Mutations in a minibinder against a bacterial acylphosphatase

The target is a bacterial acylphosphatase, a small enzyme that hydrolyzes acyl phosphates.

Target sequence: MKAKILQINVIGRVQGVFFREYTRRTAQKLGITGWVKNCPDGSVELMASGTNEQLDALITWLYHGSPNAEVQKVFSKVISPEQTFHSFEITF

Starting binder, 78 residues: SKLKSIKKEVEELIEKIKNSEVNDEELLDLANDEENVLKSLEKKGLTDKDVPPELLDIMIEFEERLIKKFEEFIKANQ

Predicted complex (target, then binder):
């Protein structure tokens, strides 16, 4: 199966609650590569590359998030793969 | 306690970053995430016994990564 790339936006109380670190650890456990970052508007953005099954698991987890996060909405969009990721990292 | 040790080390790291010639906003942003979690636990009156061991391990590993990154920045400026 071939990987696809999702651009994901997470809306809620998701900054300052270890959300990026929990996301990084979850993505690594799932075998997903890409990155996660805080956005100026208070949201969190991800770029995630993986199989449909891996990405579905990540999206399901994102609705719960880190223990102190309060996730309201998760938006995702498939993007054309012009990128290759070797790990999953917190970026800025 | 582990929480007390983690808190002391995070506060020292933040102070070192602020006082150094290395002005790494990204590193400070990450350290602030951990400090905010620690402040939340303290506000709730939670101690080592109240915190899942997994969370303590995550906090320790995260802090070690930040300290290593800071030390690498300091060496690069020598």
């Amino acid at each position: 199966m071939k990987a696809k790339i999702l651009q994901i936006n997470v809306i809620g109380r998701v900054q300052g609650v270890f959300f990026r670190e929990y996301t990084r650890r979850t993505a690594q456990k799932l075998g997903i590569t890409g990155w996660v970052k805080n956005c100026p508007d208070g949201s969190v953005e991800l770029m995630a590359s993986g199989t449909n099954e891996q990405l579905d698991a990540l999206i399901t987890w994102l609705y719960h998030g880190s223990p102190n996060a309060e996730v309201q909405k998760v938006f995702s969009k498939v993007i054309s793969p012009e990128q290759t990721f070797h790990s999953f990292e917190i970026t800025f | 306690s582990k929480l007390k040790s983690i808190k002391k080390e995070v506060e020292e790291l933040i102070e070192k970053i602020k006082n150094s010639e290395v002005n790494d906003e990204e590193l400070l942003d990450l350290a602030n995430d951990e400090e905010n979690v620690l402040k939340s636990l303290e506000k709730k009156g939670l101690t080592d016994k109240d915190v899942p061991p997994e969370l303590l391990d995550i906090m320790i590993e995260f802090e070690e990564r930040l300290i290593k990154k800071f030390e690498e920045f300091i060496k690069a400026n020598q």

The site comprises the target's loop from Gly16 to Phe18, the following helix bearing Arg20, Glu21, Tyr22, Arg24 and Arg25, and nearby residues including Ile90 and Phe92. The binder meets it with its second and third helices.

All structures and binding changes here are computed predictions, not observations. Each round is built on, and compared with, the best design so far. Mutated residues are the binder's, and their partners are the target's unless stated otherwise.

Round 1. Asp29 goes to Ile and Ser40 to Tyr. Asp29 forms a salt bridge with Arg20, while Ser40 only grazes Asn68. The pair is predicted to destabilize the complex severely, and no reliable binding arrangement emerges. Ile cannot pair with arginine and Tyr adds considerable bulk, so either could be responsible.

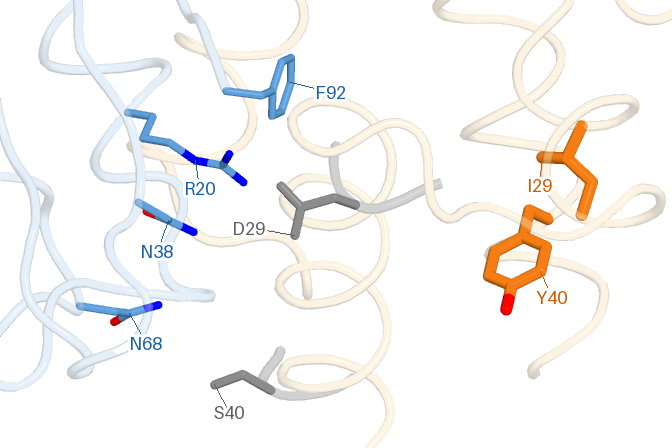
Asp29 to Ile and Ser40 to Tyr, overlaid on the earlier pose near Arg20, Asn38, Asn68 and Phe92, with old side chains gray, new ones orange and target residues blue. Throughout, dashed lines are the polar contacts of just the one model drawn; some don't hold up in repeat predictions, and the text doesn't count them.

Round 2. Leu55, which rests against Tyr22, goes to Glu, and Phe62, which lies against Phe18 and Glu21, goes to His. This variant ranks far lower, and its placement on the target is uncertain. Both mutations put polar groups beside aromatic rings, which may weaken the hydrophobic contact.

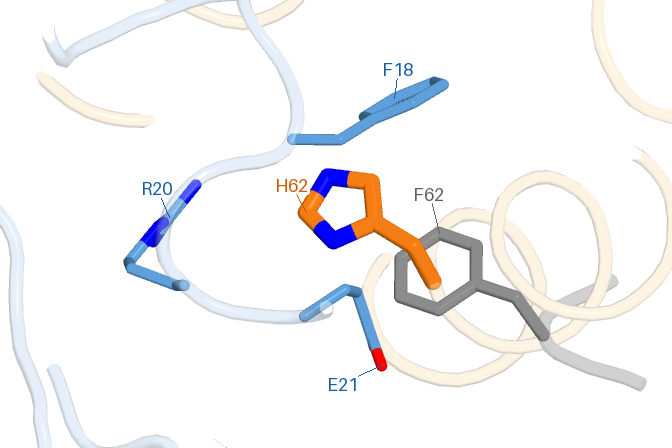
Phe62 to His, with the target's Phe18, Arg20 and Glu21.

Round 3. Asp33 goes to Tyr. The aspartate sits against Gly16 and Phe18 and pairs with Arg20. The mutation is predicted to impair binding greatly, leaving no dependable pose. A large neutral ring probably suits neither the space beside the loop nor the arginine's charge.

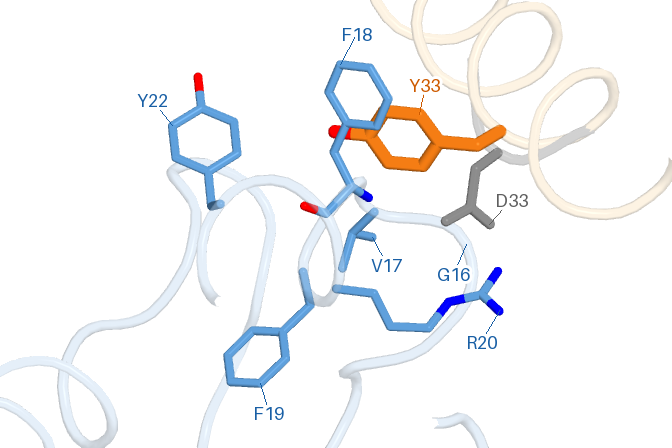
Asp33 to Tyr, overlaid on the earlier pose beside target residues Gly16 through Arg20 and Tyr22.

Round 4. Arg65, which forms a salt bridge with Glu21 but lies near the like-charged Arg24, goes to Glu. The design is far inferior by the score and cannot be placed with confidence. Repulsion from Glu21 plausibly outweighs any attraction to Arg24.

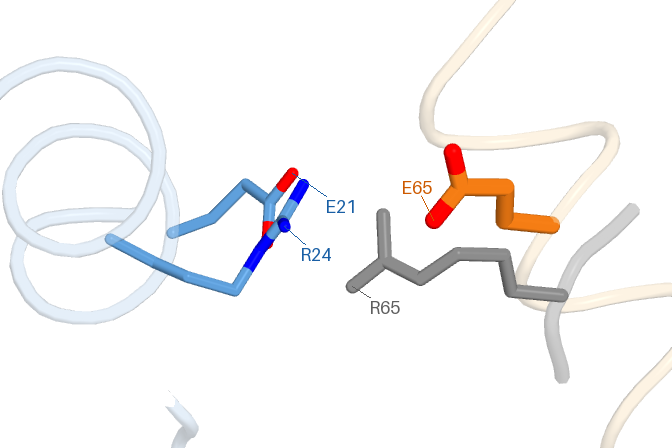
Arg65 to Glu, overlaid on the earlier pose near the target's Glu21 and Arg24.

Round 5. Glu54 goes to Lys and Glu61 to Ala. Glu54 has no lasting partner, whereas Glu61 pairs with Arg25. The variant ranks lower. Lys54 lands near the target's positive Lys29, and Ala61 makes no consistent contact. Removing two acids and adding a base probably suits this positive stretch poorly, though the two effects cannot be separated.

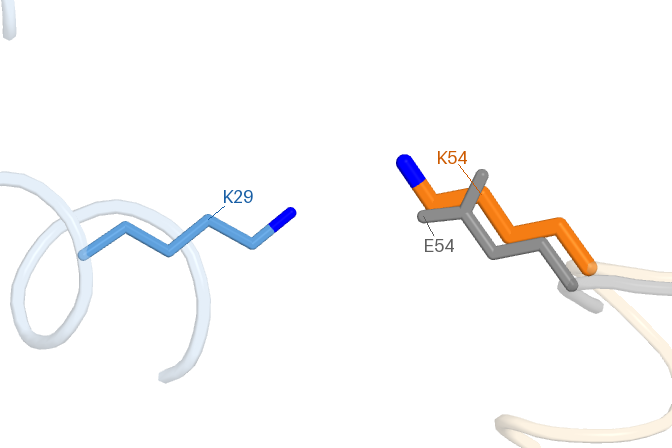
Glu54 to Lys, with the target's Lys29.

Round 6. Ile58, which touches Tyr22 and Arg25, goes to Phe. The mutation is predicted to stabilize the complex. The ring keeps both partners and also reaches Phe18 and Glu21. Elsewhere, the binder's Asn36 gains a hydrogen bond to the Gly16 backbone, while its Leu55 loses its packing against Tyr22. A broad, flat side chain seems to fill the space between the target's rings more fully. This becomes the best design so far, and Phe58 is carried forward.

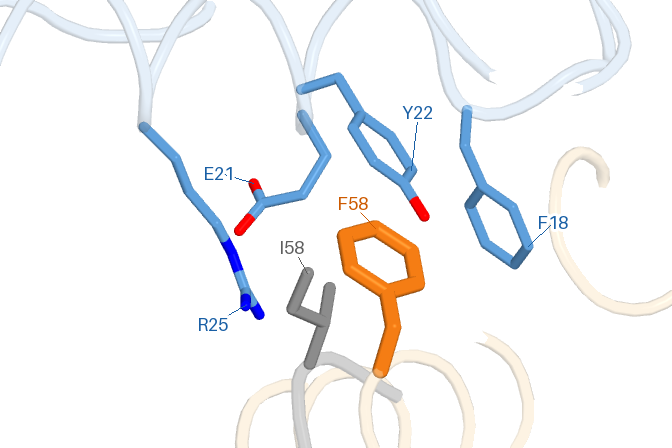
Ile58 to Phe, among the target's Phe18, Glu21, Tyr22 and Arg25.

Round 7. Glu26 goes to Val and Phe62 to Lys. Glu26 leans on Phe92, and Phe62 on Phe18 and Glu21. Binding is predicted to be badly impaired, with no trustworthy pose. Val may be too short to reach Phe92, or a charge beside Phe18 may be costly despite the nearby Glu21.

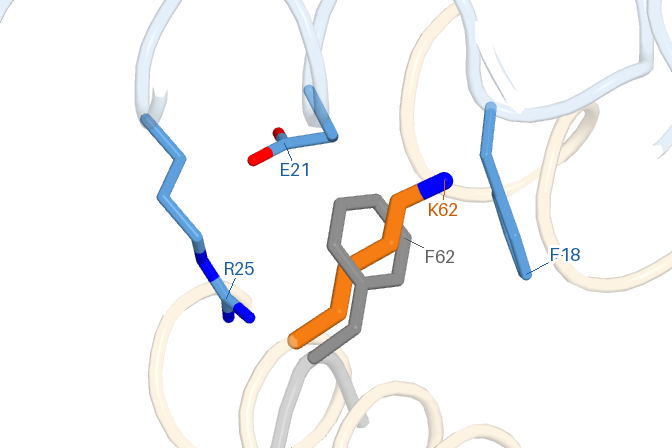
Phe62 to Lys, with the target's Phe18, Glu21 and Arg25.

Round 8. Phe62 goes to Asn and Arg65 to Gln. The former contacts Phe18 and Glu21, and the latter pairs with Glu21 close to Arg24. The variant ranks about level and is not kept. Asn62 only brushes Phe18 and Glu21, and Gln65 only brushes Arg24. The binder's Asp33 comes up against Glu21 and loses a hydrogen bond to the Phe18 backbone, and its Glu61 parts from Arg25. The contacts do not explain why these losses cost so little, but neither Phe62 nor Arg65 appears indispensable here.

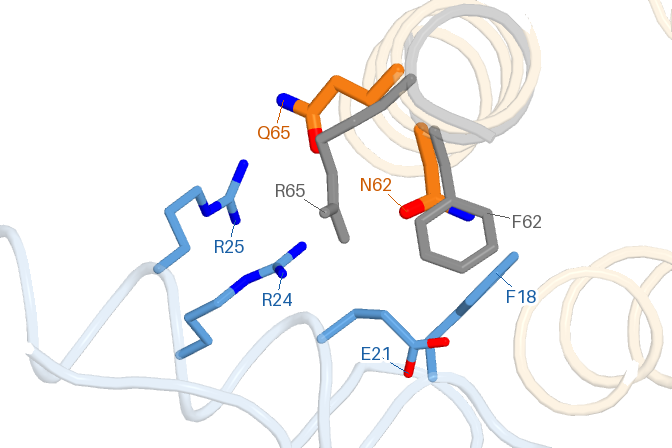
Phe62 to Asn and Arg65 to Gln, with the target's Phe18, Glu21, Arg24 and Arg25.

Round 9. Asp29, now touching Phe92 as well as pairing with Arg20, goes to Glu. The mutation is predicted to destabilize the complex greatly, and no convincing arrangement is found. Since the charge is unchanged, side-chain length probably matters: one extra methylene may misplace the carboxylate.

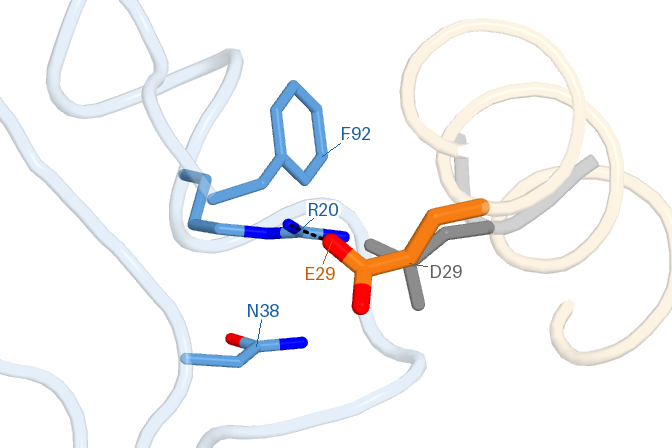
Asp29 to Glu, with the target's Arg20, Asn38 and Phe92.

Round 10. Glu34, which lies against Phe18, goes to Tyr. The result is much inferior by the score. Tyr34 still touches Phe18, and the binder's Asn36 and Leu55 gain contact with Gly16 and Phe18, respectively. However, its Leu30 leaves Ile90 and Phe92, and its Asp33 loses the bond to the Phe18 backbone. The ring seems to push the second helix out of position.

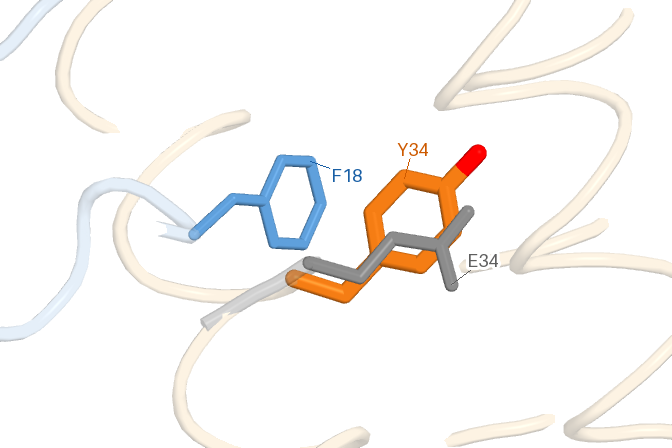
Glu34 to Tyr, beside the target's Phe18.

Round 11. Phe58 goes to Val and Glu61 to Phe. Phe58 spans Phe18, Glu21, Tyr22 and Arg25, and Glu61 pairs with Arg25. The design ranks far lower. Val58 keeps every partner except Arg25, and Phe61 lies against Glu21 instead. The binder's Glu54 and Leu55 pick up Tyr22 and Phe18, respectively, but its Leu30 loses Ile90 and its Arg65 loses the Glu21 salt bridge. Giving up both contacts with Arg25 may contribute to the drop.

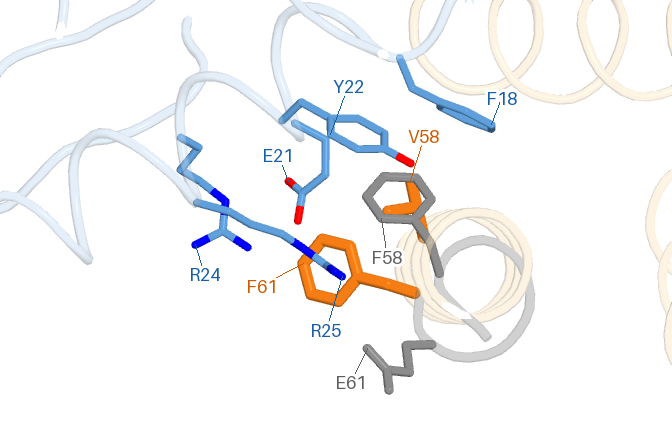
Phe58 to Val and Glu61 to Phe, with the target's Phe18, Glu21, Tyr22, Arg24 and Arg25.

Round 12. Phe58, set among Phe18, Glu21, Tyr22 and Arg25, goes to Trp. A large impairment of binding is predicted. Trp58 keeps Tyr22 and Arg25, adding a backbone hydrogen bond with the latter, but loses Phe18 and Glu21. The binder's Leu55 regains Tyr22, while its Arg65 nears the like-charged Arg25, its Asp29 leaves Phe92 and its Asp33 loses the Phe18 backbone bond. The indole is probably too large to sit where the phenyl ring does.

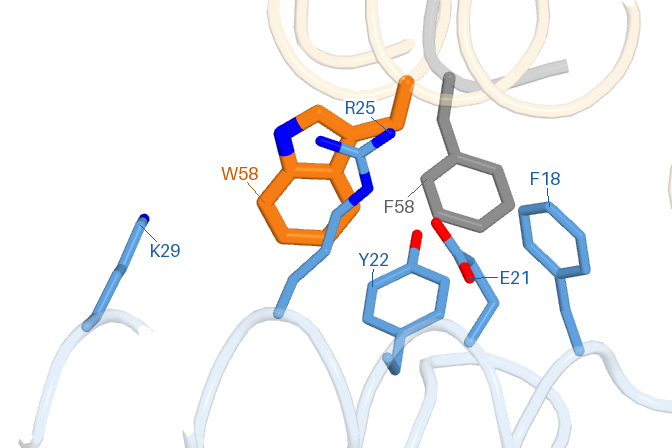
Phe58 to Trp, with the target's Phe18, Glu21, Tyr22, Arg25 and Lys29.

Round 13. Asp33 goes to Lys and Arg65 to Leu. Asp33 hydrogen-bonds to the backbone of Gly16 and Phe18 and pairs with Arg20, while Arg65 pairs with Glu21 near Arg24. The complex is predicted to be strongly destabilized, and its geometry is unresolved. Lys33 is the likelier cause, since it cannot accept those hydrogen bonds and would repel Arg20, but Leu65 may contribute.

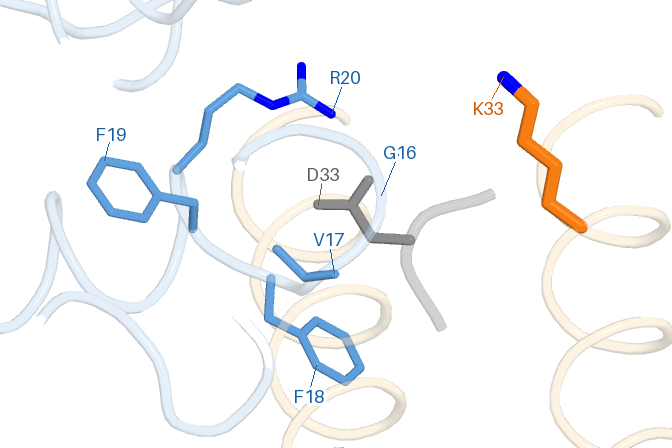
Asp33 to Lys, overlaid on the earlier pose beside target residues Gly16 through Arg20.

Round 14. Glu34, in contact with Phe18, goes to Phe. This ranks far lower. Phe34 keeps that contact, and the binder's Glu25 and Leu55 reach Phe92 and Phe18, respectively. Its Leu30 moves from Ile90 and Phe92 to Glu21, and its Asp33 again loses the Phe18 backbone bond. The resemblance to round 10 points to ring bulk, rather than the tyrosine hydroxyl, as the problem.

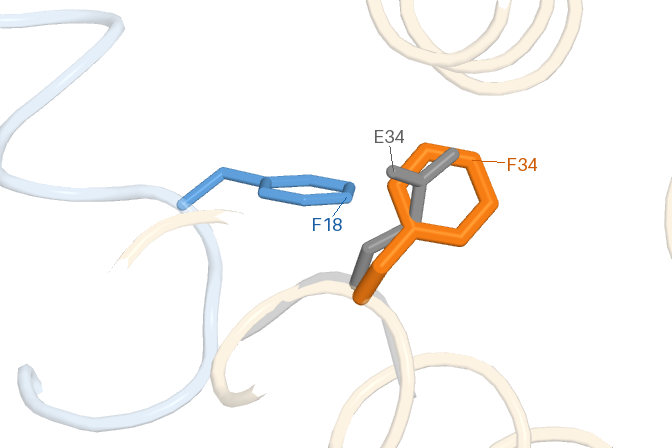
Glu34 to Phe, beside the target's Phe18.

Round 15. Glu26, which touches Phe92, goes to Pro, and Phe58, which touches Phe18, Glu21, Tyr22 and Arg25, goes to Thr. The variant is greatly inferior by the score, with no credible placement. Proline may distort the second helix, and the small, polar threonine would cover less of the aromatic patch. Either could account for the result.

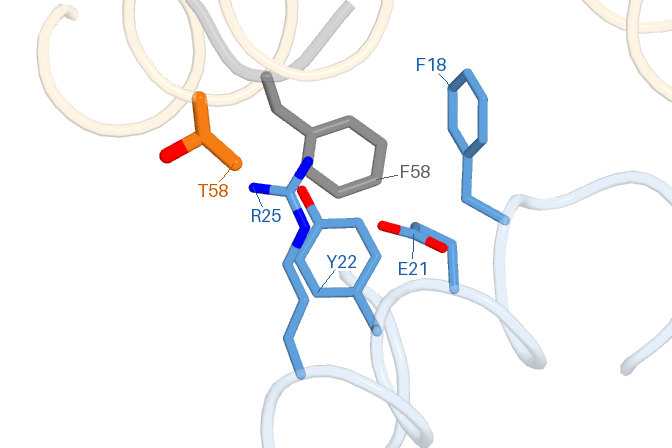
Phe58 to Thr, overlaid on the earlier pose among the target's Phe18, Glu21, Tyr22 and Arg25.

Round 16. Asp33 goes to Glu and Phe58 to Met. Asp33 engages the loop backbone and Arg20, and Phe58 lies among Phe18, Glu21, Tyr22 and Arg25. The pair is predicted to impair binding. Both new residues retain their partners, and Glu33 adds a hydrogen bond to the Val17 backbone, but the binder's Asn36 loses its bond to Gly16. That loss or the greater flexibility of both side chains may matter, though the contacts give no clear answer.

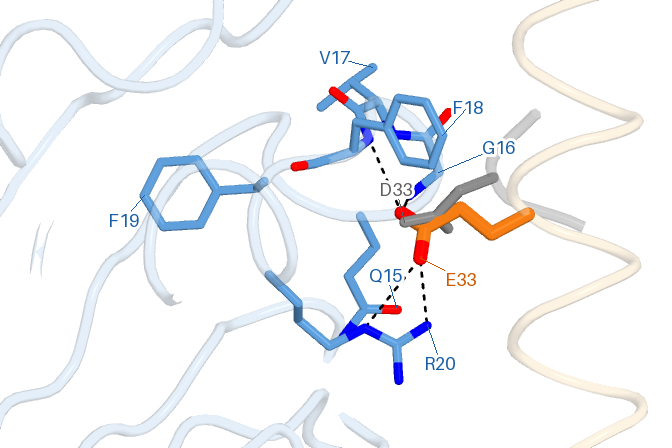
Asp33 to Glu, beside target residues Gln15 through Arg20.

Round 17. Ser40 goes to Asp and Leu55 to Phe. Ser40 has no regular partner, and Leu55 only skims Tyr22 and Asn68. Together they are predicted to improve binding. Phe55 settles against Phe18, Tyr22 and Pro67, while Asp40 makes faint contact with Arg13. The added hydrophobic packing is the likelier reason, perhaps helped by charge attraction, but neither mutation is tested alone. Both are carried forward in the new best design so far.

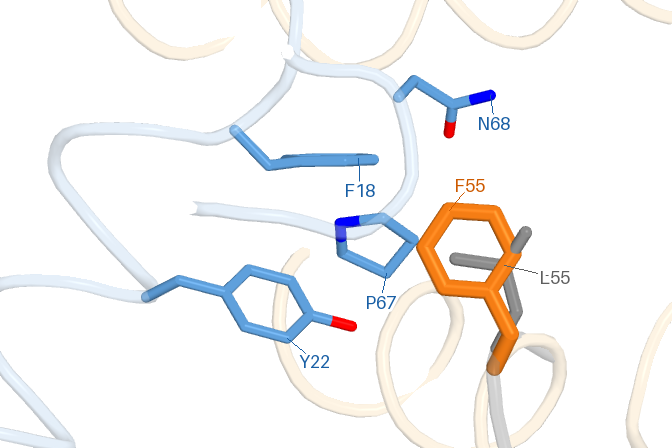
Leu55 to Phe, with the target's Phe18, Tyr22, Pro67 and Asn68.

Round 18. The binder's Glu25, which has no sustained contact with the target, goes to Gln. Predicted binding is essentially unchanged, and the mutation is not kept. Gln25 likewise finds no partner, which suggests that this charge contributes little.

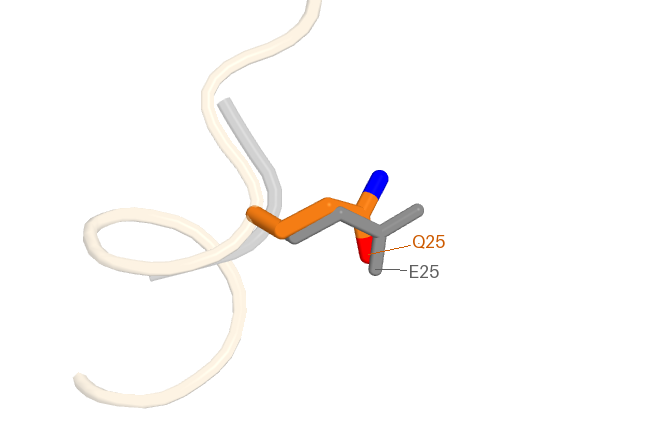
Glu25 to Gln, with no target residue near enough to draw.

The best design overall comes from round 17 and carries Ser40 to Asp, Leu55 to Phe and Ile58 to Phe. It ranks far higher than the start, and its interface is predicted with confidence.

Final sequence: SKLKSIKKEVEELIEKIKNSEVNDEELLDLANDEENVLKDLEKKGLTDKDVPPEFLDFMIEFEERLIKKFEEFIKANQ

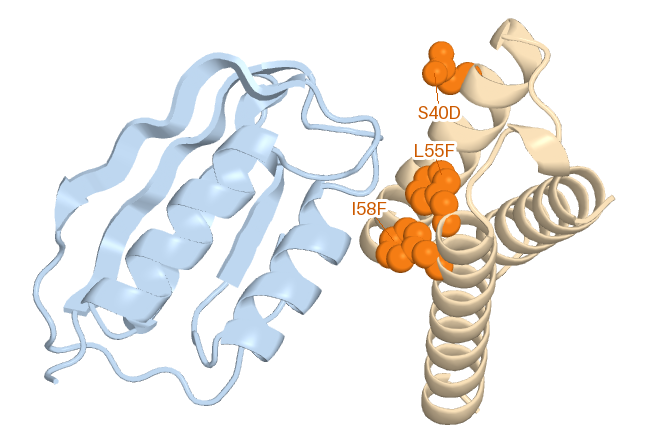
The final complex, with the target pale blue, the binder pale orange and the side chains that differ from the start as orange spheres.

The predictions favor a binder that surrounds the target's Phe18 and Tyr22 with well-fitted hydrophobic side chains. Phe at binder position 58 has the clearest support, outranking Ile and Trp in direct comparisons. Phe55, adopted together with Asp40, extends this packing to Pro67, and the binder's Val37, Met59 and Phe62 complete the cover of Phe18.

On the second helix, the predictions favor short acids: Asp29 and Asp33 both meet the target's Arg20, and Asp33, with the binder's Asn36, bonds to the loop backbone. The binder's Glu26 and Leu30 hold the edge at the target's Phe92, with Leu30 also reaching Ile90. On the third helix, Glu61 complements the target's Arg25, although that pairing and the side chains at binder positions 62 and 65 seem to allow some latitude.

The mutations to avoid, by these predictions, are a longer acid at binder position 29, a bulky ring at 33 or 34, Trp at 58 and Glu at 65. Positive charge at 33 or 54 and small residues at 58 also look unfavorable, though they appear only alongside other mutations.